# Minibinder swaps against enoyl-CoA hydratase

Target, enoyl-CoA hydratase: MGSIIQGIDGAKALAGQDWGTSNWVEVTQEQVNTFADATGDHQWIHVDVEKAKSGPFGGPIAHGFLTLSLIPVLFHDVVQVEGISMAVNYGLNKVRFPAPVPVGSKLRAQIKNLTVEDVTGGVQVVNQVTIEREGGTKPVCVAEFISRYFA

Starting binder: GITAADVKAFKKSLEGNSPEVNVKRFQAFLKEFMAAGLADPNDEEFDEAFYELAAYILKQFDKAWEKKLAANQ

Backbone model:
């Protein structure tokens, strides 16, 4: 259960601040296989469990883009913006995948606001999303997530 | 914690070893890498060094895997 931000003015009031940390979510082999099917990326390091067990990572790892794709769910767990007509996942700036995600890992996001800027009819918000793995200190994804909220 | 220099030194230490040995040594290194203390999340030099190491190890694994398949025929 995350925090509620009230409208455009609420988002502006939290400019430059930490917006919070999500709950943990598990990355399962079933999710990875489904993502592989959806995208066509069936590289053995993700889906061939027996070969991956012998491989350099000691088991299968999630696609980096699967981890990135979790941002909206993890973000929504941290904050929900109310009193607006529309929220748009407008884009990303820099994205990096500093460490692998072993299948079975639990991940969570830490959200820190970088900017809140006016746009016609609303605001553009850039948040740094840092996704970490339970038991590790090196992030598995660092992204600048761009949202637009319209009154 | 683990630095870009540490990653580069580790990769260099793999020279002269068999592919099978290098895969095992990387597995041990990865456990330390994943458990290491605080690292700068914006250290791009570290990231590049790690990805170069990972790419090298994947090639080593391919060699070891092909050899294993041939031996089982």

All structures here were computed rather than measured, so every effect on binding is a prediction.

## V21E, L30Y and D47E

In the starting binder, Val21 had no steady target contact and Leu30, also in helix 2, lay against target Phe57. Asp47 in helix 3 formed salt bridges with target Arg96 and Lys138 and touched Pro98. Predicted affinity improved, and this mutant became the working design.

Tyr30 reached target Pro100 as well as Phe57, Glu47 kept Arg96 and Pro98 but lost Lys138, and Glu21 stayed off the interface. Binder Gln27 gained a hydrogen bond to the target's Ser54 backbone, while Met34 left Pro100. The larger ring at 30 may have covered more nonpolar surface, but no swap was tested alone.

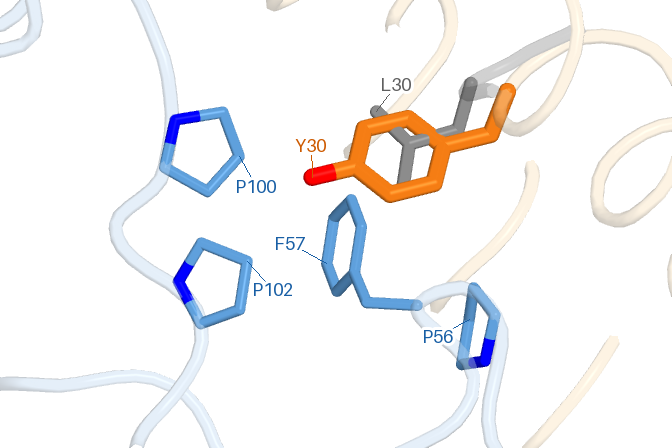
L30Y near target Phe57 and Pro100, with the old side chain gray, the new one orange and target residues blue. Throughout, dashed lines are the polar contacts of just the one model drawn; the description keeps to bonds found in a majority of the models.

## Q27E, Y30S and Y51E

Binder Gln27 had hydrogen-bonded to the backbone of target Ser54 and Gly55 and touched Pro56. Tyr30 had covered target Phe57 and Pro100, and Tyr51 had touched Phe97 and bonded to its backbone. The model indicated severely impaired binding.

The mutant could not be placed reliably on the target. Removing aromatic rings and putting acids beside backbone carbonyls, which need hydrogen-bond donors, could both have contributed.

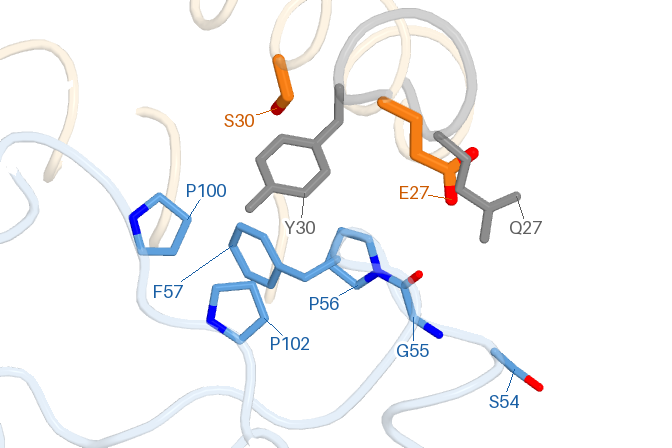
Q27E and Y30S with the target's Ser54 to Phe57 loop, Pro100 and Pro102.

## F26V

Phe26, in binder helix 2, had rested against target Pro56 and Phe57. With valine there, the binder was expected to bind far less readily.

No trustworthy bound structure emerged. Aromatic rings stack well against proline and phenylalanine, and the short, branched valine probably could not fill the same space.

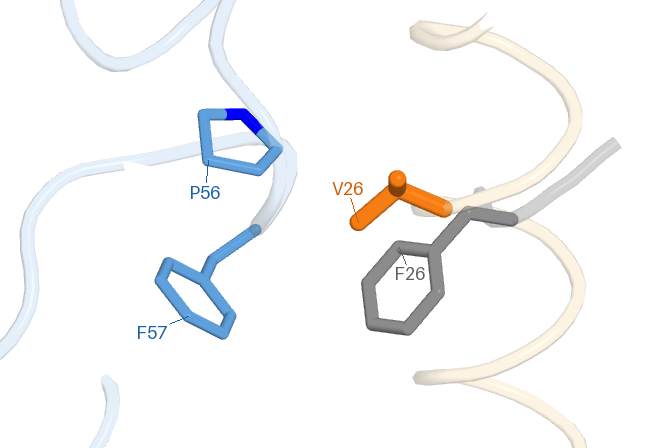
F26V beside target Pro56 and Phe57.

## F33I, E47R and W65S

Binder Phe33 had lain against target Lys138, Glu47 had paired with Arg96 and touched Pro98, and Trp65 had leaned on Lys51. Predicted affinity fell steeply from that of the working design.

The binding position was left uncertain. Arg47 would bring a positive charge near target Arg96, and the other swaps removed rings that had covered lysine side chains. Any of these could have mattered.

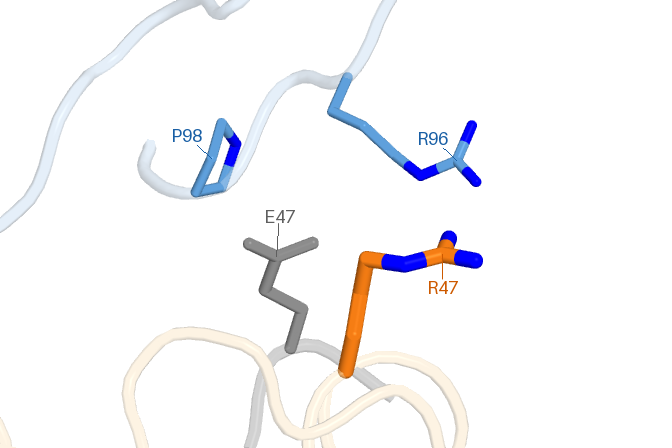
E47R near target Arg96 and Pro98.

## Q27I, F33Y and F61L

Binder Gln27 had bonded to the target's Ser54 and Gly55 backbone, and Phe33 had met Lys138. Phe61, in helix 3, had nestled among target Trp44, Lys51, Ser54, Gly55 and Pro56. Modelled binding was greatly impaired.

No dependable complex was obtained. Isoleucine cannot make glutamine's side-chain hydrogen bonds, and leucine may have underfilled the Phe61 site, though this mutant could not separate the effects.

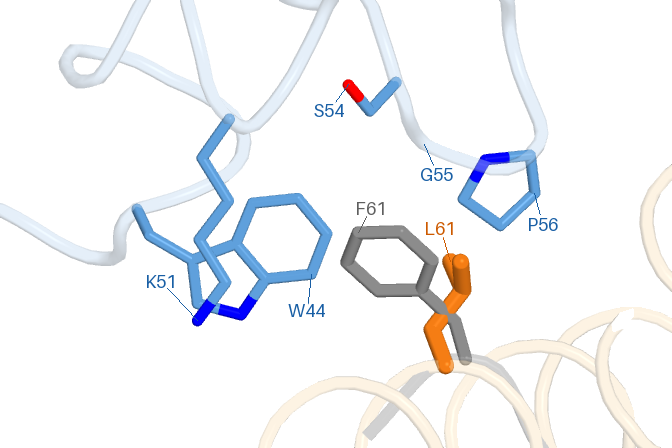
F61L laid onto the earlier design's pose, among target Trp44, Lys51, Ser54, Gly55 and Pro56.

## I2V, F50V and I57K

Ile2, near the binder's N-terminus, had made no lasting target contact. In helix 3, Phe50 had touched target Pro100 and Ile57 had touched Pro56. The mutant was predicted to bind much less readily.

Its placement was unresolved. A smaller residue at 50 and a charged one at 57 plausibly suited the nonpolar proline rings poorly.

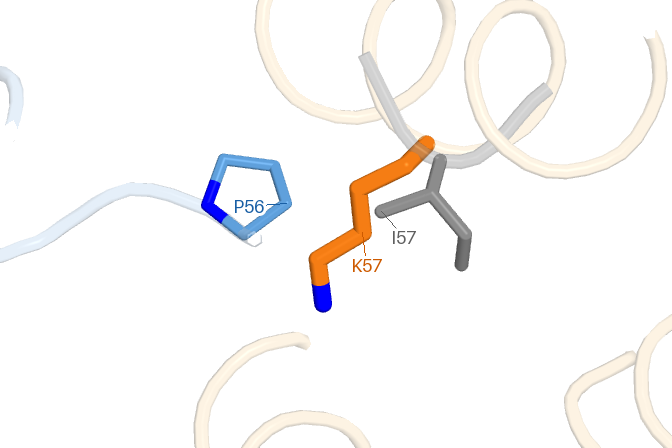
I57K laid onto the earlier design's pose, beside target Pro56.

## F26A

This swap returned to binder Phe26 and its contact with target Pro56 and Phe57. Computed affinity declined sharply.

As with valine, the model settled on no reliable arrangement. Alanine leaves only a methyl group, which supported the inference that this patch needs the coverage of a ring.

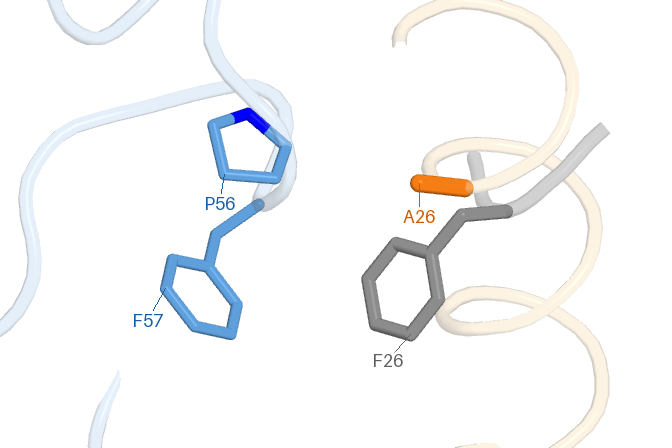
F26A next to target Pro56 and Phe57.

## F33Y

Phe33, in binder helix 2, had sat against target Lys138. The model showed essentially unaltered binding, and the swap was not carried forward.

Tyr33 stayed against Lys138, bonded to it through its own backbone and added a hydrogen bond to the target's Pro98 backbone. Binder Met34 lost target Arg133 and Pro41 lost Pro139, perhaps offsetting the gains. This tolerance suggested that the earlier drop with Q27I, F33Y and F61L owed more to the other two swaps.

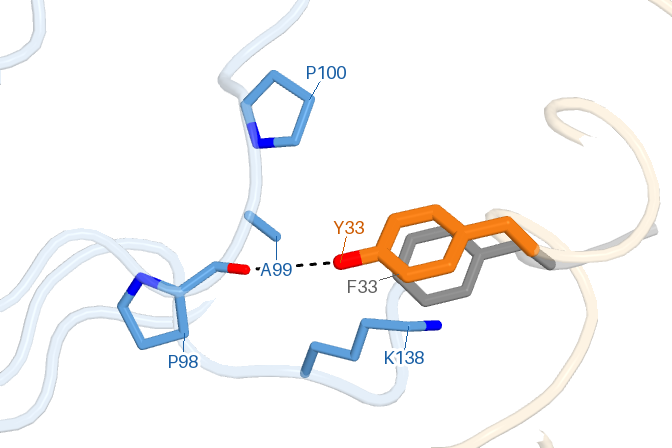
F33Y among target Pro98, Ala99, Pro100 and Lys138.

## F26W

Binder Phe26, the partner of target Pro56 and Phe57, was exchanged for tryptophan. The binder was now expected to bind far less readily.

The model gave no credible placement. Since smaller residues had also fared badly, the site seemed to favor phenylalanine's particular size and shape, and aromatic character alone was not enough.

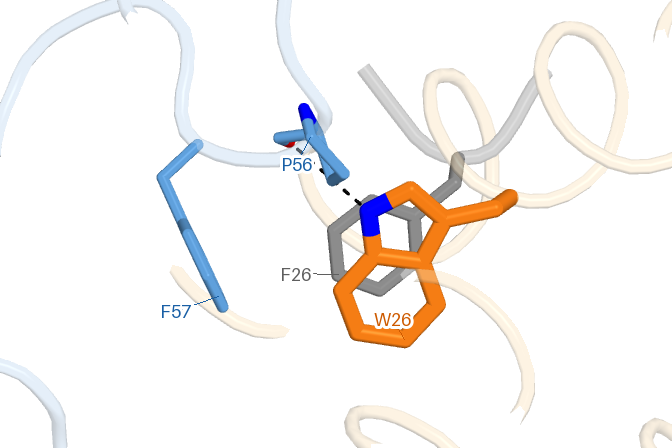
F26W alongside target Pro56 and Phe57.

## G37D

Gly37, in the loop between binder helices 2 and 3, had only grazed target Thr137. Predicted affinity rose, and the mutant became the working design.

Asp37 also just brushed Thr137, and binder Pro41 lost its contact with target Pro139. These contacts did not explain the gain. A less flexible loop or attraction to nearby basic target residues was possible but unproven.

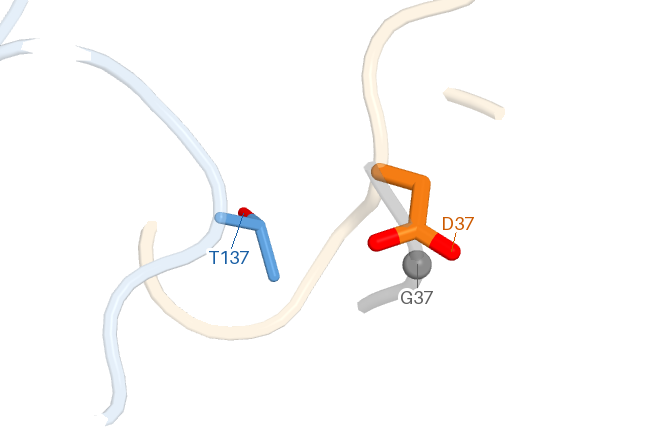
G37D beside target Thr137.

## F26W, M34I and F46A

Binder Phe26 had covered target Pro56 and Phe57, Met34 had touched Pro102, and Phe46 had been in faint contact with Lys138. Modelled binding was impaired, so the working design stood.

Trp26 touched Pro56 and bonded to its backbone but lost Phe57. Ile34 only skimmed target Arg133, Gly136 and Thr137, and Ala46 had no steady partner. Binder Asp62 gained a salt bridge to target Lys51, while Phe33 left Ala99 and both Phe33 and Ala36 lost backbone bonds to Lys138. Tryptophan could evidently be placed in this context, though its earlier result made it a likely contributor to the decline.

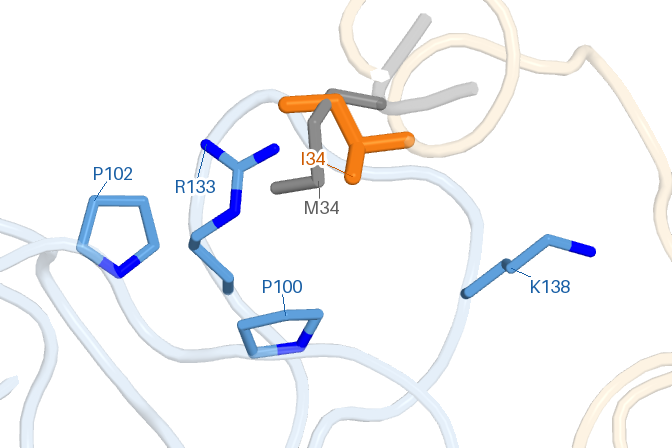
M34I near target Pro100, Pro102, Arg133 and Lys138.

## F46L

Phe46, in binder helix 3, had made only glancing contact with target Lys138. With leucine, the binder was predicted to bind more readily, and this became the working design.

Leu46 had no steady target contact. Binder Met34 moved from target Pro102 to Pro100 and gained a backbone hydrogen bond to Thr137, while Phe33 lost Ala99. The benefit was probably indirect, with leucine letting the end of helix 2 settle differently.

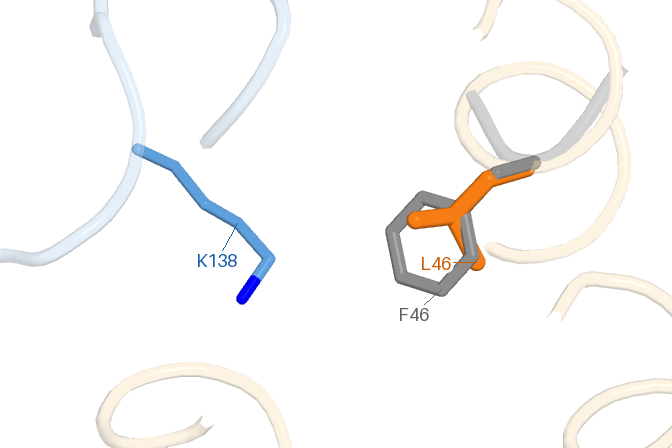
F46L near target Lys138.

## L38V, N42E and E47D

In the binder's loop, Leu38 had touched target Lys138 and Asn42 had hydrogen-bonded to Arg96. Glu47 had paired with Arg96 and touched Pro98. Predicted affinity declined, and the swaps were dropped.

Glu42 and Asp47 both formed salt bridges with Arg96, and Asp47 also reached Lys138. Val38 touched Thr137 and Lys138 and made a backbone bond to Thr137. Binder Met34 gained target Pro102 and Arg133 but lost its backbone bond to Thr137, and Phe33 and Ala36 lost theirs to Lys138. The added ion pairs apparently did not compensate for the rearranged backbone contacts.

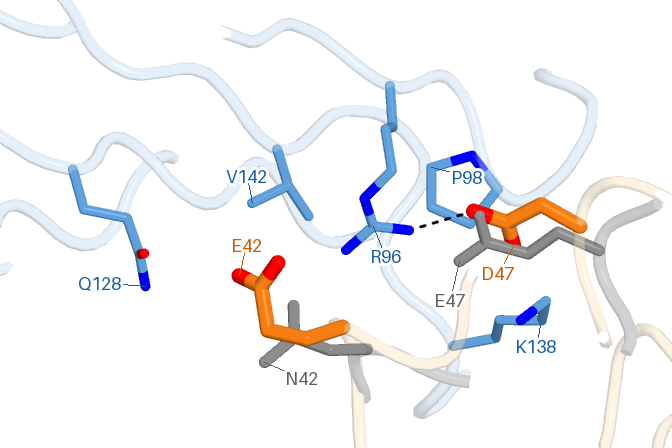
E47D and N42E with target Arg96, Pro98 and Lys138.

## F33N, A36N and E44D

Binder Phe33 had lain against target Lys138 and made a backbone bond to it, while the Ala36 backbone had bonded to Thr137 and Lys138. Glu44 had paired with target Lys94 and touched Arg96. The model indicated strongly impaired binding.

Asn33 had no steady contact, Asn36 kept only the Thr137 bond, and binder Met34 left target Pro100. Asp44 paired with both Lys94 and Arg96, and Asp62 with Lys51. Losing the ring at 33 and the hold on Lys138 was a plausible cause, though no swap was isolated.

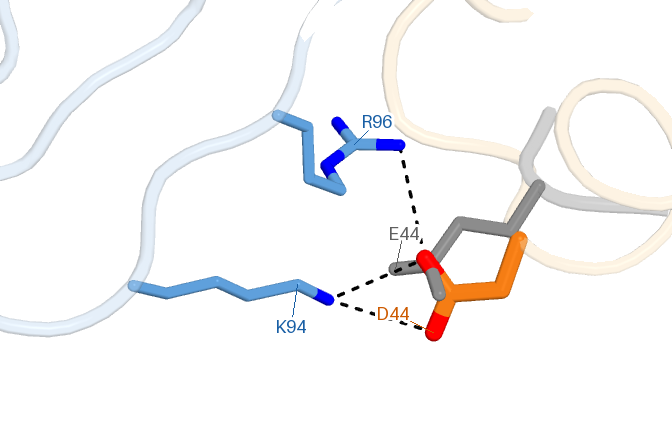
E44D with target Lys94 and Arg96.

## F26W, A35I and N42S

Binder Phe26 had rested on target Pro56 and Phe57, Ala35 had lightly touched Thr137, and Asn42 had bonded to Arg96. The mutant was expected to bind much less readily.

Trp26 touched both Pro56 and Phe57 and bonded to the Pro56 backbone, but neighboring Gln27 lost its contact with Pro56. Ile35 remained marginal and Ser42 only grazed Arg96. Binder Met34 traded its backbone bond to target Thr137 for one to Arg133 and gained Pro102. Tryptophan may have disturbed the local fit even while making contacts, and the lost Arg96 bond could have added to the cost.

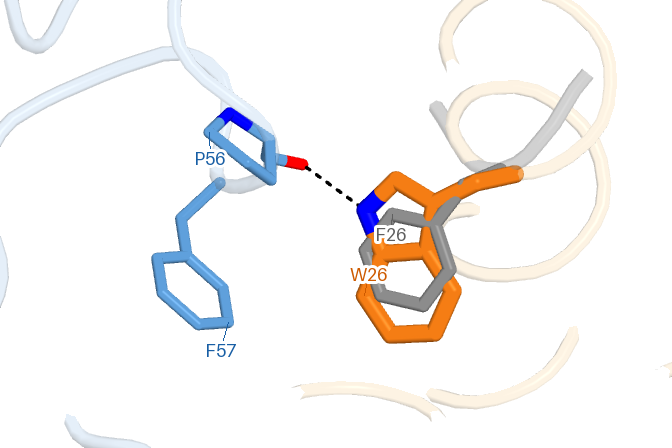
F26W against target Pro56 and Phe57.

## Q27R, E47I and L58M

Binder Gln27 had bonded to the target's Ser54 and Gly55 backbone and touched Pro56. Glu47 had met Arg96 and Pro98, and Leu58 had lain against Trp44 and Pro56. Predicted affinity barely differed, and the working design was kept.

Arg27 left Pro56 but bonded to the backbone of target Lys53, Ser54 and Gly55, consistent with a preference for donors there. Met58 touched Trp44, Ile45 and Phe57. Ile47 kept Pro98, but both it and Asn42 lost their bonds to Arg96. Binder Ala35, Leu38 and Asp62 gained contacts with target Thr137, Pro98 and Trp44, respectively. Gains and losses may have cancelled.

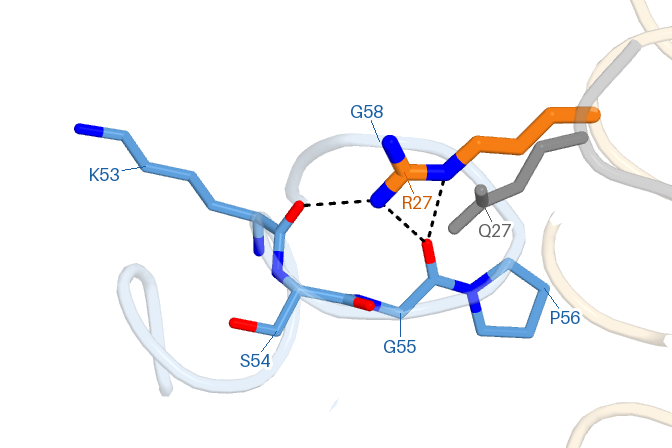
Q27R beside target Lys53, Ser54, Gly55 and Pro56.

## What the predictions favor

The best design carried V21E, L30Y, G37D, F46L and D47E. It was predicted to bind far better than the starting binder, with a confidently modelled interface.

Final binder: GITAADVKAFKKSLEGNSPEENVKRFQAFYKEFMAADLADPNDEELEEAFYELAAYILKQFDKAWEKKLAANQ

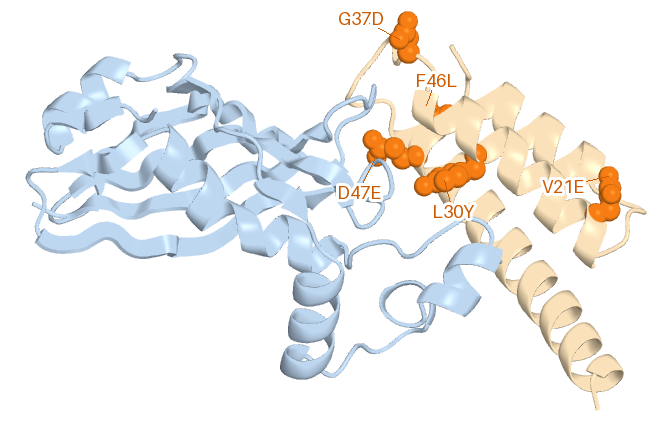
The final complex, with the target pale blue, the binder pale orange and side chains that differ from the start as orange spheres.

The predictions favor nonpolar coverage of the target surface around Trp44, Pro56 and Phe57, supplied by binder Phe26, Tyr30, Ile57, Leu58 and Phe61, with Trp65 against Lys51. Position 26 gave the clearest lesson: keep phenylalanine and avoid alanine, valine and tryptophan. The neighboring target backbone appears to suit a hydrogen-bond donor at 27, such as glutamine or arginine.

Along target Phe97 to Pro100, the favored design used Tyr51 for a backbone bond and Phe50 and Met34 for nonpolar contact. Around target Thr137 and Lys138, the predictions favor phenylalanine or tyrosine at 33 and intact backbone bonds from binder residues 33, 34 and 36. Asp37 and Leu46 each helped despite little direct contact.

Target Lys94 and Arg96 were met by binder Glu44, Glu47 and Asn42, but extra salt bridges did not ensure a predicted gain, and the acid at 47 was dispensable in one combination. On the evidence of combined swaps, the predictions argue against trading interface rings for small or charged residues, or adding ion pairs at the expense of the backbone bonds to Lys138.